# Exploring an antibody interface with a small zinc finger protein

The target was a small CPxCG-related zinc finger protein from Acrocarpospora.

Target sequence: MAYADWLAIYDRSYEDPPSTNIAECPDCGARELRLAFVQDTWNPERGVPRFWCGSCLTGIFFCGFTMPENATVVSAAEIPNFRIISPDD

Starting antibody Fv, numbered sequentially along each chain: VH: QVQLVQSGGGVVQPRRSLRLSCAASGFTFSKYAMHWVRQAPGKGLEWVAVISSDGSNKYYADSVKGRFTVSRDNSKNTLYLQMNSLRAEDTSVYYCARELYESDEGLFATLDIGTWGQGTLVTVSS VL: QPVLTQPPSASGSPGQRVTISCSGSSSRFKRSLVNWYQQLPGTAPKLLIYSNKKRPSGVPDRFSGSKSGTSASLAISGLQSEDEAVYYCAAPSPNEPNGYVFGGGTKLTVL

Here is the predicted structure of the unmutated complex.
């Protein structure tokens, strides 16, 4: 299930950011995965994760979580439009 | 005043369908993600579904996935829950609810459920 | 059983302090912000605490929240008879992070 694969890689990337560099995109196989957080306007201690492949522009994003210590925090404008995979895709 | 006025409940036989409506007023409906939450008689709260502010993203509890569809019409300020293949265990008071704050465009449900409607009883009974 | 575990009941006397716990075991719960809802008898739930510890407008400061790792707590000081209600914690679901889950609820009795 593609969505479950994306979640598992996200969890590893959150806990161990260098592991993101060697992980393969579940959809296209490229090692181009990106994890960044957009700081929540209404609740600044929370970052909204964005997790996508830079090659095929497919990914997931979530409701906000607390950010890890080494989080890459960006503005929403720095994140490309990507196709969002959902559990029903 | 923020208001969520619910309608569409009632008594229905198993395996039949029902559509719930939630009419919003007093805020810019199209800027908020919306939720459905239900509560069986004498039981706790069970989250049912969320829909993003523009309607493009939807997520469901496992108990209703494949049977229920959440939708919205932002031109009519109305949230819907289409309930198909109803079962006795779907008997509950159904609440619509708005997130506390506006979301960014697309899916940005912060899951801070704020304002709740009054609730609508659905009874699935032979 | 609910994904989030709460004691089924709690009690206290007027003026006392009561705490209600909420436990989750998943790694996603540790990252999550926890909300608390109050449901008075015969009414819709009401948001009481969000983001672990923040109070929406109109909620008295005798209600407070905290979270540490796998456990969140709601504290009610200066307990009043009108605090008799069911209290629910809530957080993103461990299986669907864009979904939501409520704890089983804690019925608070004011003696």
């Amino acid at each position: 299930m593609a969505y479950a694969d994306w979640l598992a890689i996200y969890d590893r990337s959150y806990e161990d950011p260098p592991s993101t560099n060697i992980a393969e995109c579940p959809d296209c196989g490229a090692r181009e995965l990106r994890l960044a957080f957009v700081q929540d306007t209404w609740n600044p201690e929370r970052g909204v994760p964005r997790f996508w492949c830079g090659s095929c522009l497919t990914g997931i994003f979530f409701c906000g979580f607390t950010m890890p210590e080494n989080a890459t925090v960006v503005s929403a404008a720095e994140i490309p439009n990507f196709r969002i995979i959902s559990p029903d895709d | 005043q923020v208001q969520l006025v619910q309608s569409g409940g009632g008594v229905v036989q198993p395996r039949r369908s029902l559509r719930l409506s939630c009419a919003a007023s007093g805020f810019t409906f199209s800027k908020y993600a919306m939720h459905w939450v239900r509560q069986a008689p004498g039981k706790g709260l069970e989250w049912v579904a969320v829909i993003s502010s523009d309607g493009s993203n939807k997520y469901y509890a496992d108990s209703v996935k494949g049977r229920f569809t959440v939708s919205r019409d932002n031109s009519k300020n109305t949230l819907y829950l289409q309930m198909n293949s109803l079962r006795a265990e779907d008997t509950s008071v159904y609440y619509c609810a708005r997130e506390l704050y506006e979301s960014d465009e697309g899916l940005f449900a912060t899951l801070d459920i704020g304002t709740w409607g009054q609730g609508t009883l659905v009874t699935v009974s032979s | 059983q609910p994904v989030l575990t709460q004691p089924p009941s709690a009690s206290g006397s007027p003026g006392q302090r009561v705490t209600i716990s909420c436990s989750g075991s998943s790694s996603r719960f540790k990252r999550s912000l926890v909300n608390w809802y109050q449901q008075l008898p015969g009414t819709a739930p009401k948001l009481l605490i969000y983001s672990n510890k923040k109070r929406p407008s109109g909620v008295p400061d005798r209600f407070s929240g905290s979270k540490s790792g796998t456990s969140a707590s709601l504290a009610i000081s200066g307990l009043q008879s009108e605090d008799e209600a069911v209290y629910y914690c809530a957080a993103p679901s461990p299986n669907e992070p864009n979904g939501y889950v409520f704890g089983g609820g804690t019925k608070l009795t004011v003696l």

Every structure and outcome here was predicted, and none was measured.

## Heavy-chain CDR3 and light-chain CDR1

Trial 1 made heavy-chain Y101R+L107I. Y101 had rested against target W42, while L107 had no lasting contact. In simulations of the complex, the variant bound about as favorably as the starting design, which remained the current lead. R101 still lay against W42 and I107 reached target V48, suggesting that the W42 contact did not require an aromatic partner.

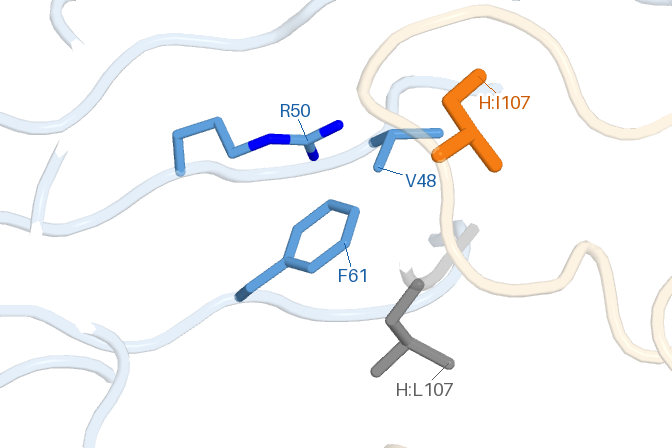
Heavy-chain L107I near target V48, R50 and F61, with the old binder laid onto the new pose, the old side chain gray, the new one orange and target residues blue. Each close-up shows one of several predicted models, with close polar atoms joined by dashes; some don't hold up in repeat predictions, and the text doesn't count them.

Trial 2 combined heavy-chain E102L + light-chain R28P. E102 had grazed target W42, and R28 had formed a salt bridge with target D11. Judged against the current lead, the variant's predicted hold was far looser. No reliable bound structure emerged. Proline cannot form that bridge and restricts the backbone, although either mutation could have been responsible.

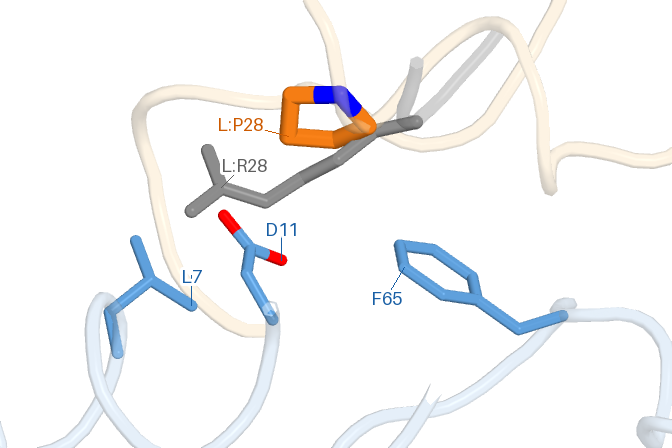
Light-chain R28P beside target L7, D11 and F65.

Trial 3 paired heavy-chain A109G + light-chain R28A, changing a residue that brushed target C63 and the arginine that bridged to target D11. With these mutations, the binder was predicted to end up binding much worse. Its placement was again uncertain. The shared loss of R28 pointed to that side chain, though neither trial isolated it.

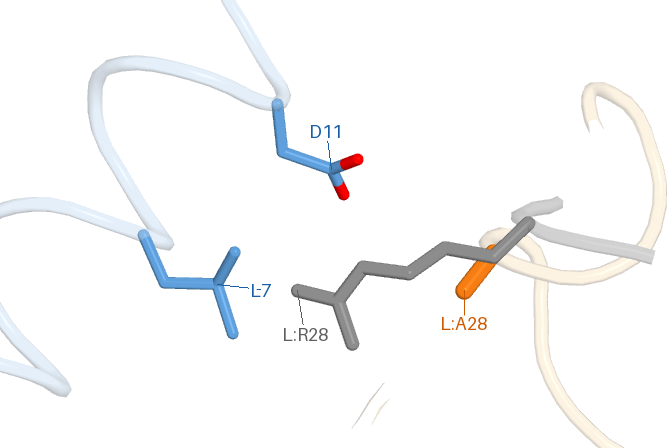
Light-chain R28A beside target L7 and D11.

## The light-chain loops along target F61 to T66

Trial 4 introduced heavy-chain Y101L + light-chain N98D. Y101 had touched target W42, while N98 had leaned on target F62 and hydrogen-bonded to the backbone of target F61 and C63. The sequence containing both bound far more loosely in the model, with no dependable pose. Aspartate lacks asparagine's side-chain hydrogen-bond donor, and its charge may have been unwelcome near backbone carbonyls.

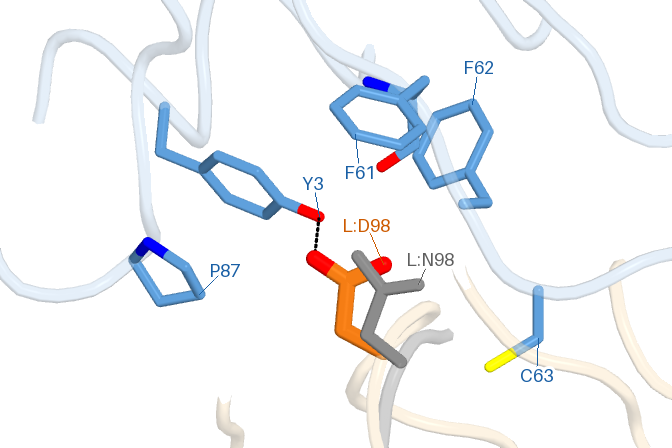
Light-chain N98D among target Y3, F61, F62, C63 and P87.

Trial 5 made light-chain S51G+N98S, replacing the hydrogen-bond partners of target N43 and of the target backbone at F61 and C63, respectively. In simulations, the variant bound about as favorably as the current lead and was not kept. Both new residues only skimmed their old partners, and contacts shifted elsewhere, with heavy-chain K65 reaching target D88. Those hydrogen bonds therefore seemed dispensable with small, neutral replacements.

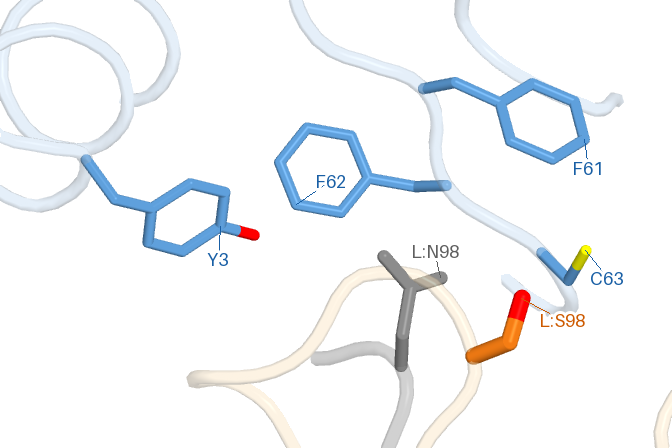
Light-chain N98S with target Y3, F61, F62 and C63.

Trial 6 tested heavy-chain D112E + light-chain R31L. D112 had formed a salt bridge with target R46. R31 had bridged to target D11 and E15, lain against target Y14 and F65, and made backbone hydrogen bonds with target T66. Compared with the current lead, the computed hold was far looser, and the complex could not be modelled with confidence. Leucine cannot pair with those acids, and the longer glutamate may also have fitted R46 poorly.

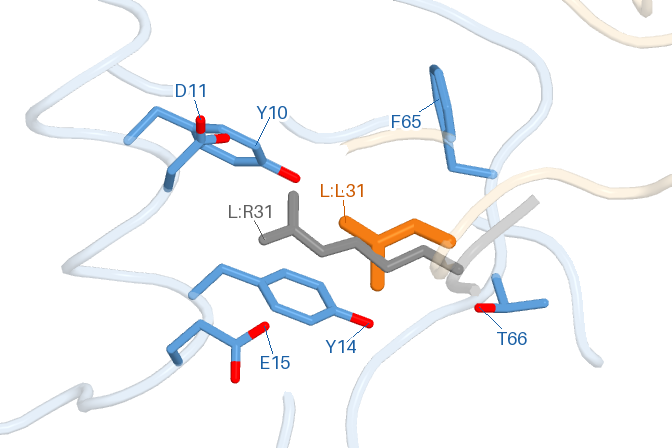
Light-chain R31L with target Y10, D11, Y14, E15, F65 and T66.

Trial 7 combined heavy-chain Y101H + light-chain P97G. Y101 had contacted target W42, and P97 had sat against target L7, F62 and F65. The binder ended up with better predicted binding and became the current lead, carrying both mutations forward. H101 kept the W42 contact, while G97 made only glancing ones. Light-chain R28 now met L7, and light-chain S32 met F65. Glycine may have let neighboring loops settle onto this hydrophobic patch, though histidine could have contributed too.

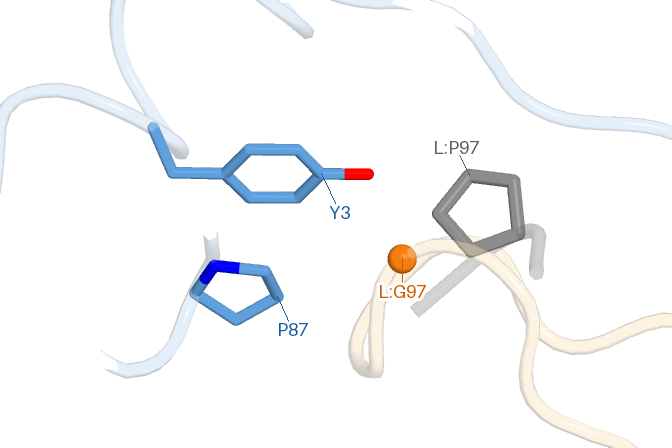
Light-chain P97G near target Y3 and P87, with the old binder laid onto the new pose.

## Target D11, R46 and the aromatic patch

Trial 8 made heavy-chain E102N + light-chain R28D. In the current lead, E102 had a backbone hydrogen bond to target W42, and R28 touched target L7 while bridging to target D11. The resulting sequence was predicted to bind more loosely. N102 only brushed W42, and D28 lost both partners, merely grazing target F65. Turning an attraction to D11 into a repulsion was a plausible cause.

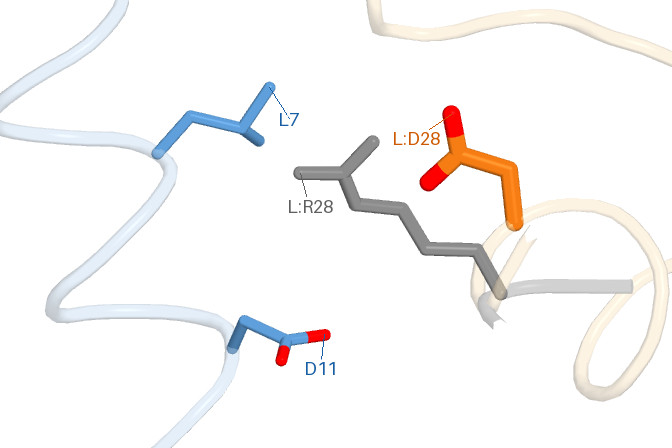
Light-chain R28D beside target L7 and D11.

Trial 9 paired heavy-chain F108W + light-chain S51G. F108 had rested on target F61 and C63, and S51 had hydrogen-bonded to target N43. The simulated variant bound about as favorably as the current lead, which stayed in place. W108 retained only F61, and G51 made faint contacts around N43. Both positions appeared to tolerate these swaps.

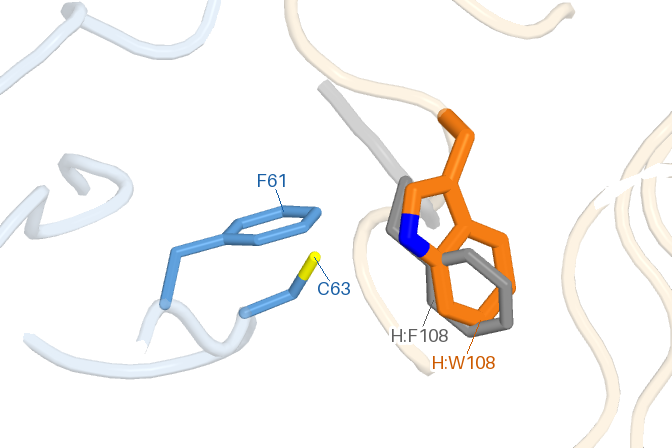
Heavy-chain F108W with target F61 and C63.

Trial 10 introduced heavy-chain D112G + light-chain P94G. D112 had paired with target R46, while P94 had nestled against target L7, F62 and F65, with a backbone hydrogen bond to target Y3. Against the current lead, the predicted grip was much looser, and no trustworthy pose was found. Removing a charge and a rigid hydrophobic ring together probably cost too much, but their shares could not be separated.

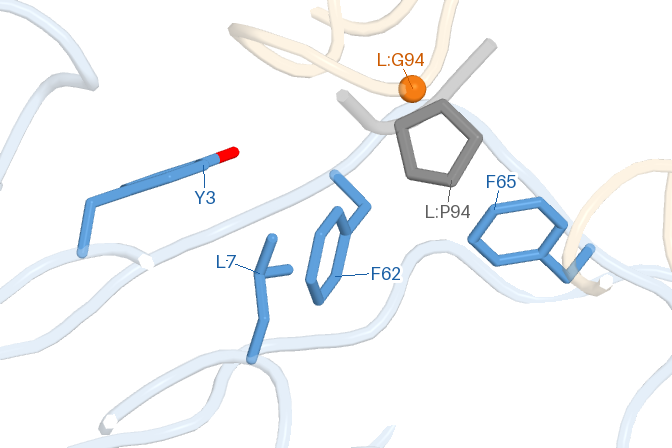
Light-chain P94G among target Y3, L7, F62 and F65.

Trial 11 made light-chain S32A+L33F. S32 had touched target F65, and L33 had touched target R46 and T66. The binder came out binding better in the prediction, so both mutations joined the current lead. A32 stayed on F65, while F33 spread across target N43, E45, R46, F65 and T66. The broader ring likely covered this surface more fully, and alanine may have suited the nonpolar F65 better than serine did.

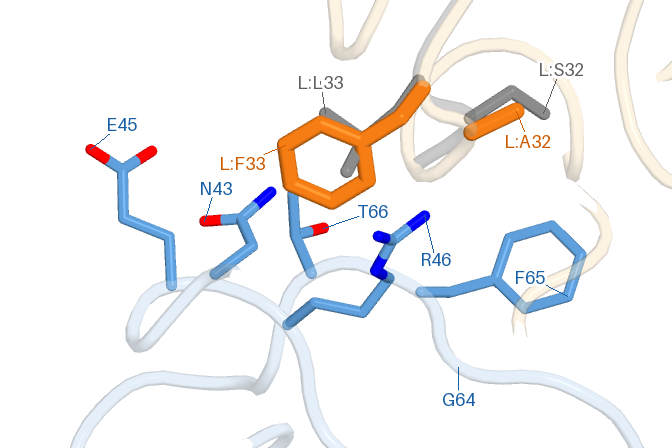
Light-chain S32A+L33F with target N43, E45, R46, G64, F65 and T66.

Trial 12 tested light-chain S51P+N98E. By now S51 only skimmed target N43 and R46, while N98 touched target F62 and hydrogen-bonded to the backbone of target C63. This sequence was computed to bind far more loosely. P51 rested on N43, but E98 found no stable partner, and light-chain P94 lost target Y3 and L7. As with N98D, negative charge looked unsuitable here, although proline may also have strained its own loop.

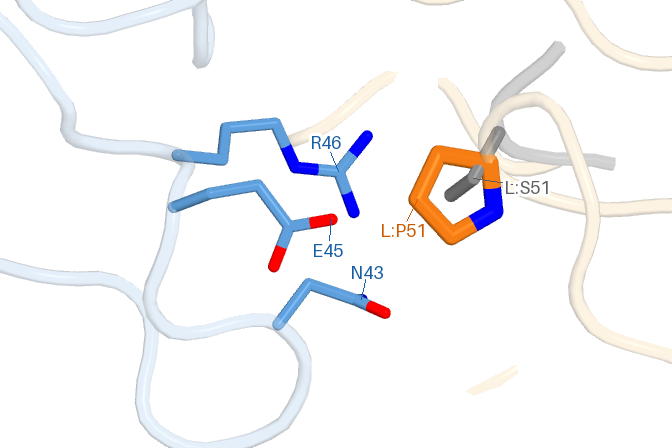
Light-chain S51P near target N43, E45 and R46.

Trial 13 combined heavy-chain D112Y + light-chain G97I. D112 had bridged to target R46, and G97 had lightly touched target Y3, F62, C63 and P87. In simulations, the variant bound far less favorably than the current lead. Y112 met target W42 and hydrogen-bonded to R46, but the salt bridge was gone. I97 contacted target L7 and F62, while light-chain P94 lost both and its bond to Y3. Isoleucine may have crowded out that proline, compounding the lost charge pair.

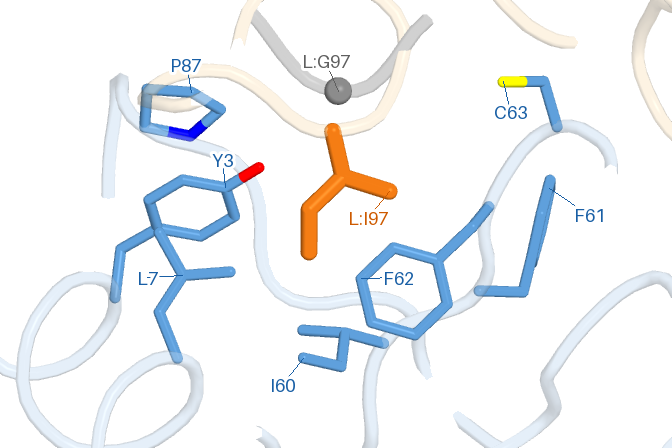
Light-chain G97I among target Y3, L7, F61, F62, C63 and P87.

Trial 14 made heavy-chain D112Q + light-chain F33W. Both old residues had engaged target R46, D112 by a salt bridge and F33 as part of a footprint that included target E45, F65 and T66. Relative to the current lead, the modelled hold was far looser, and no convincing complex formed. Glutamine lacks the charge that complemented R46, and tryptophan may have been too bulky.

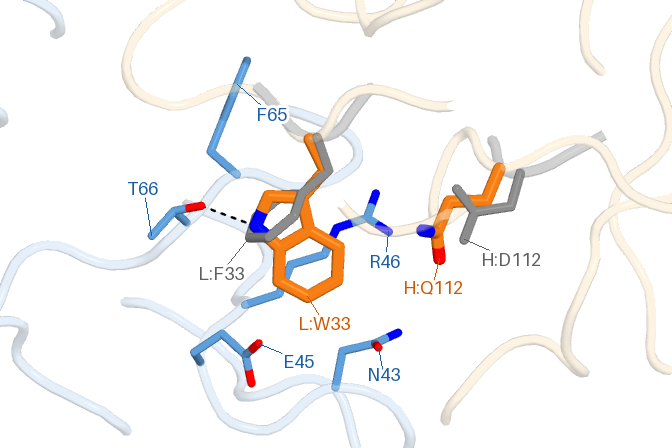
Heavy-chain D112Q + light-chain F33W with target N43, E45, R46, F65 and T66.

## The target strand at V48 and helix at D11

Trial 15 introduced heavy-chain G106D+L107Q. G106 had no consistent contact, and L107 had only grazed target F61. With this pair, the binder was predicted to bind better, and it became the current lead. D106 made a backbone hydrogen bond with target R50 and touched target A76, while Q107 hydrogen-bonded to target D40 and lay against target V48. Polar residues seemed to suit this partly charged surface, though neither was tested alone.

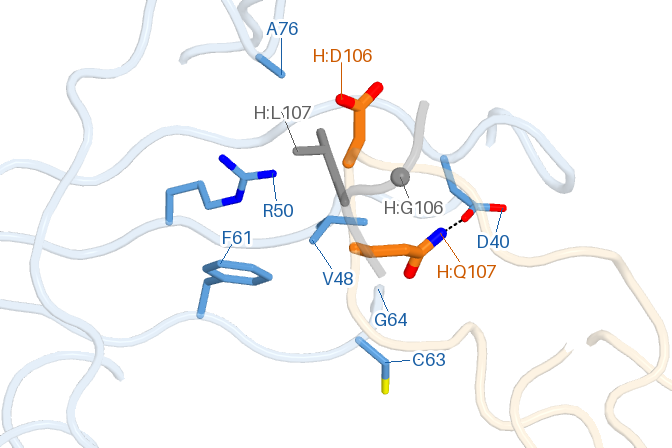
Heavy-chain G106D+L107Q near target D40, V48, R50, F61 and A76.

Trial 16 paired heavy-chain N57Q + light-chain P94R. N57 had no regular partner, whereas P94 had contacted target Y3, L7, F62 and F65. The sequence carrying both bound more loosely in the prediction. Q57 brushed target F61, and R94 kept proline's partners while adding target Y10 and a salt bridge with target D11. These contacts did not explain the decline, though lost loop rigidity was one possibility.

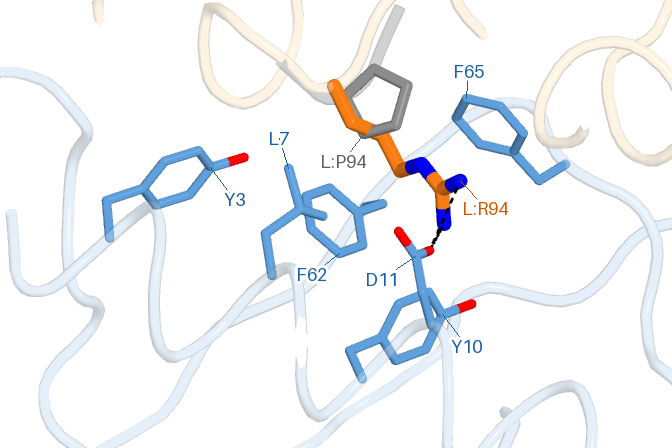
Light-chain P94R with target Y3, L7, Y10, D11, F62 and F65.

Trial 17 tested heavy-chain N57Q + light-chain R28K. N57 again had no steady partner, while R28 had leaned on target L7 and bridged to target D11. Judged against the current lead, the expected hold was far looser. K28 kept the bridge but lost L7, Q57 grazed target I84, and light-chain P94 lost target Y3, L7 and F62. Arginine's shape may have mattered beyond its charge, but N57Q, shared with the previous trial, could not be ruled out.

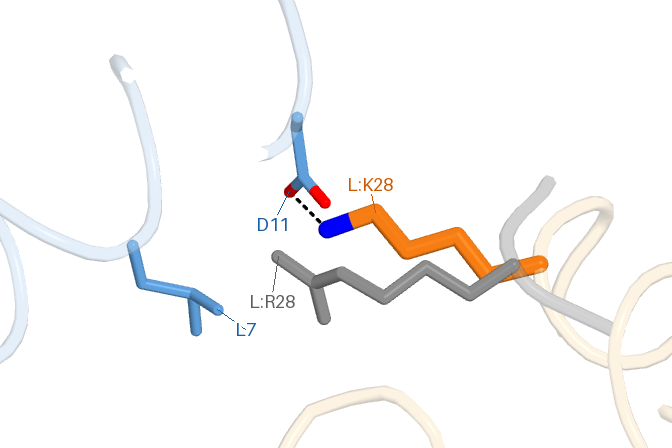
Light-chain R28K beside target L7 and D11.

## The whole interface

The best design came from trial 15 and was predicted to bind far better than the start, with a confidently modelled interface. It carried heavy-chain Y101H+G106D+L107Q and light-chain S32A+L33F+P97G.

Final sequence: VH: QVQLVQSGGGVVQPRRSLRLSCAASGFTFSKYAMHWVRQAPGKGLEWVAVISSDGSNKYYADSVKGRFTVSRDNSKNTLYLQMNSLRAEDTSVYYCARELHESDEDQFATLDIGTWGQGTLVTVSS VL: QPVLTQPPSASGSPGQRVTISCSGSSSRFKRAFVNWYQQLPGTAPKLLIYSNKKRPSGVPDRFSGSKSGTSASLAISGLQSEDEAVYYCAAPSPNEGNGYVFGGGTKLTVL

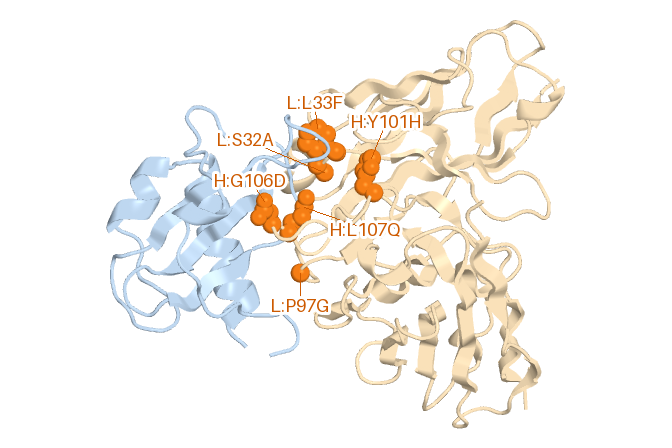
The whole final complex, with the target pale blue, the binder pale orange and side chains that differ from the start shown as orange spheres.

Because mutations always came in pairs, the preferences at single positions remained inferences. The predictions favored keeping the charge pairs: light-chain R28 and R31 against target D11, with R31 also reaching target E15, and heavy-chain D112 against target R46. On the hydrophobic patch of target L7, F62 and F65, they favored light-chain P94 with a small glycine at 97. Nearby, they favored alanine at light-chain 32 and phenylalanine at 33. In the heavy chain, they favored H101 against target W42 and the polar D106 and Q107 toward target R50 and D40.

The predictions argued against an acid at light-chain 98, a bulky residue at light-chain 97, and changes that pulled light-chain P94 off its patch. They also argued against replacing light-chain R28, light-chain R31 or heavy-chain D112: every variant that did so had weaker predicted binding, even when the charge was preserved.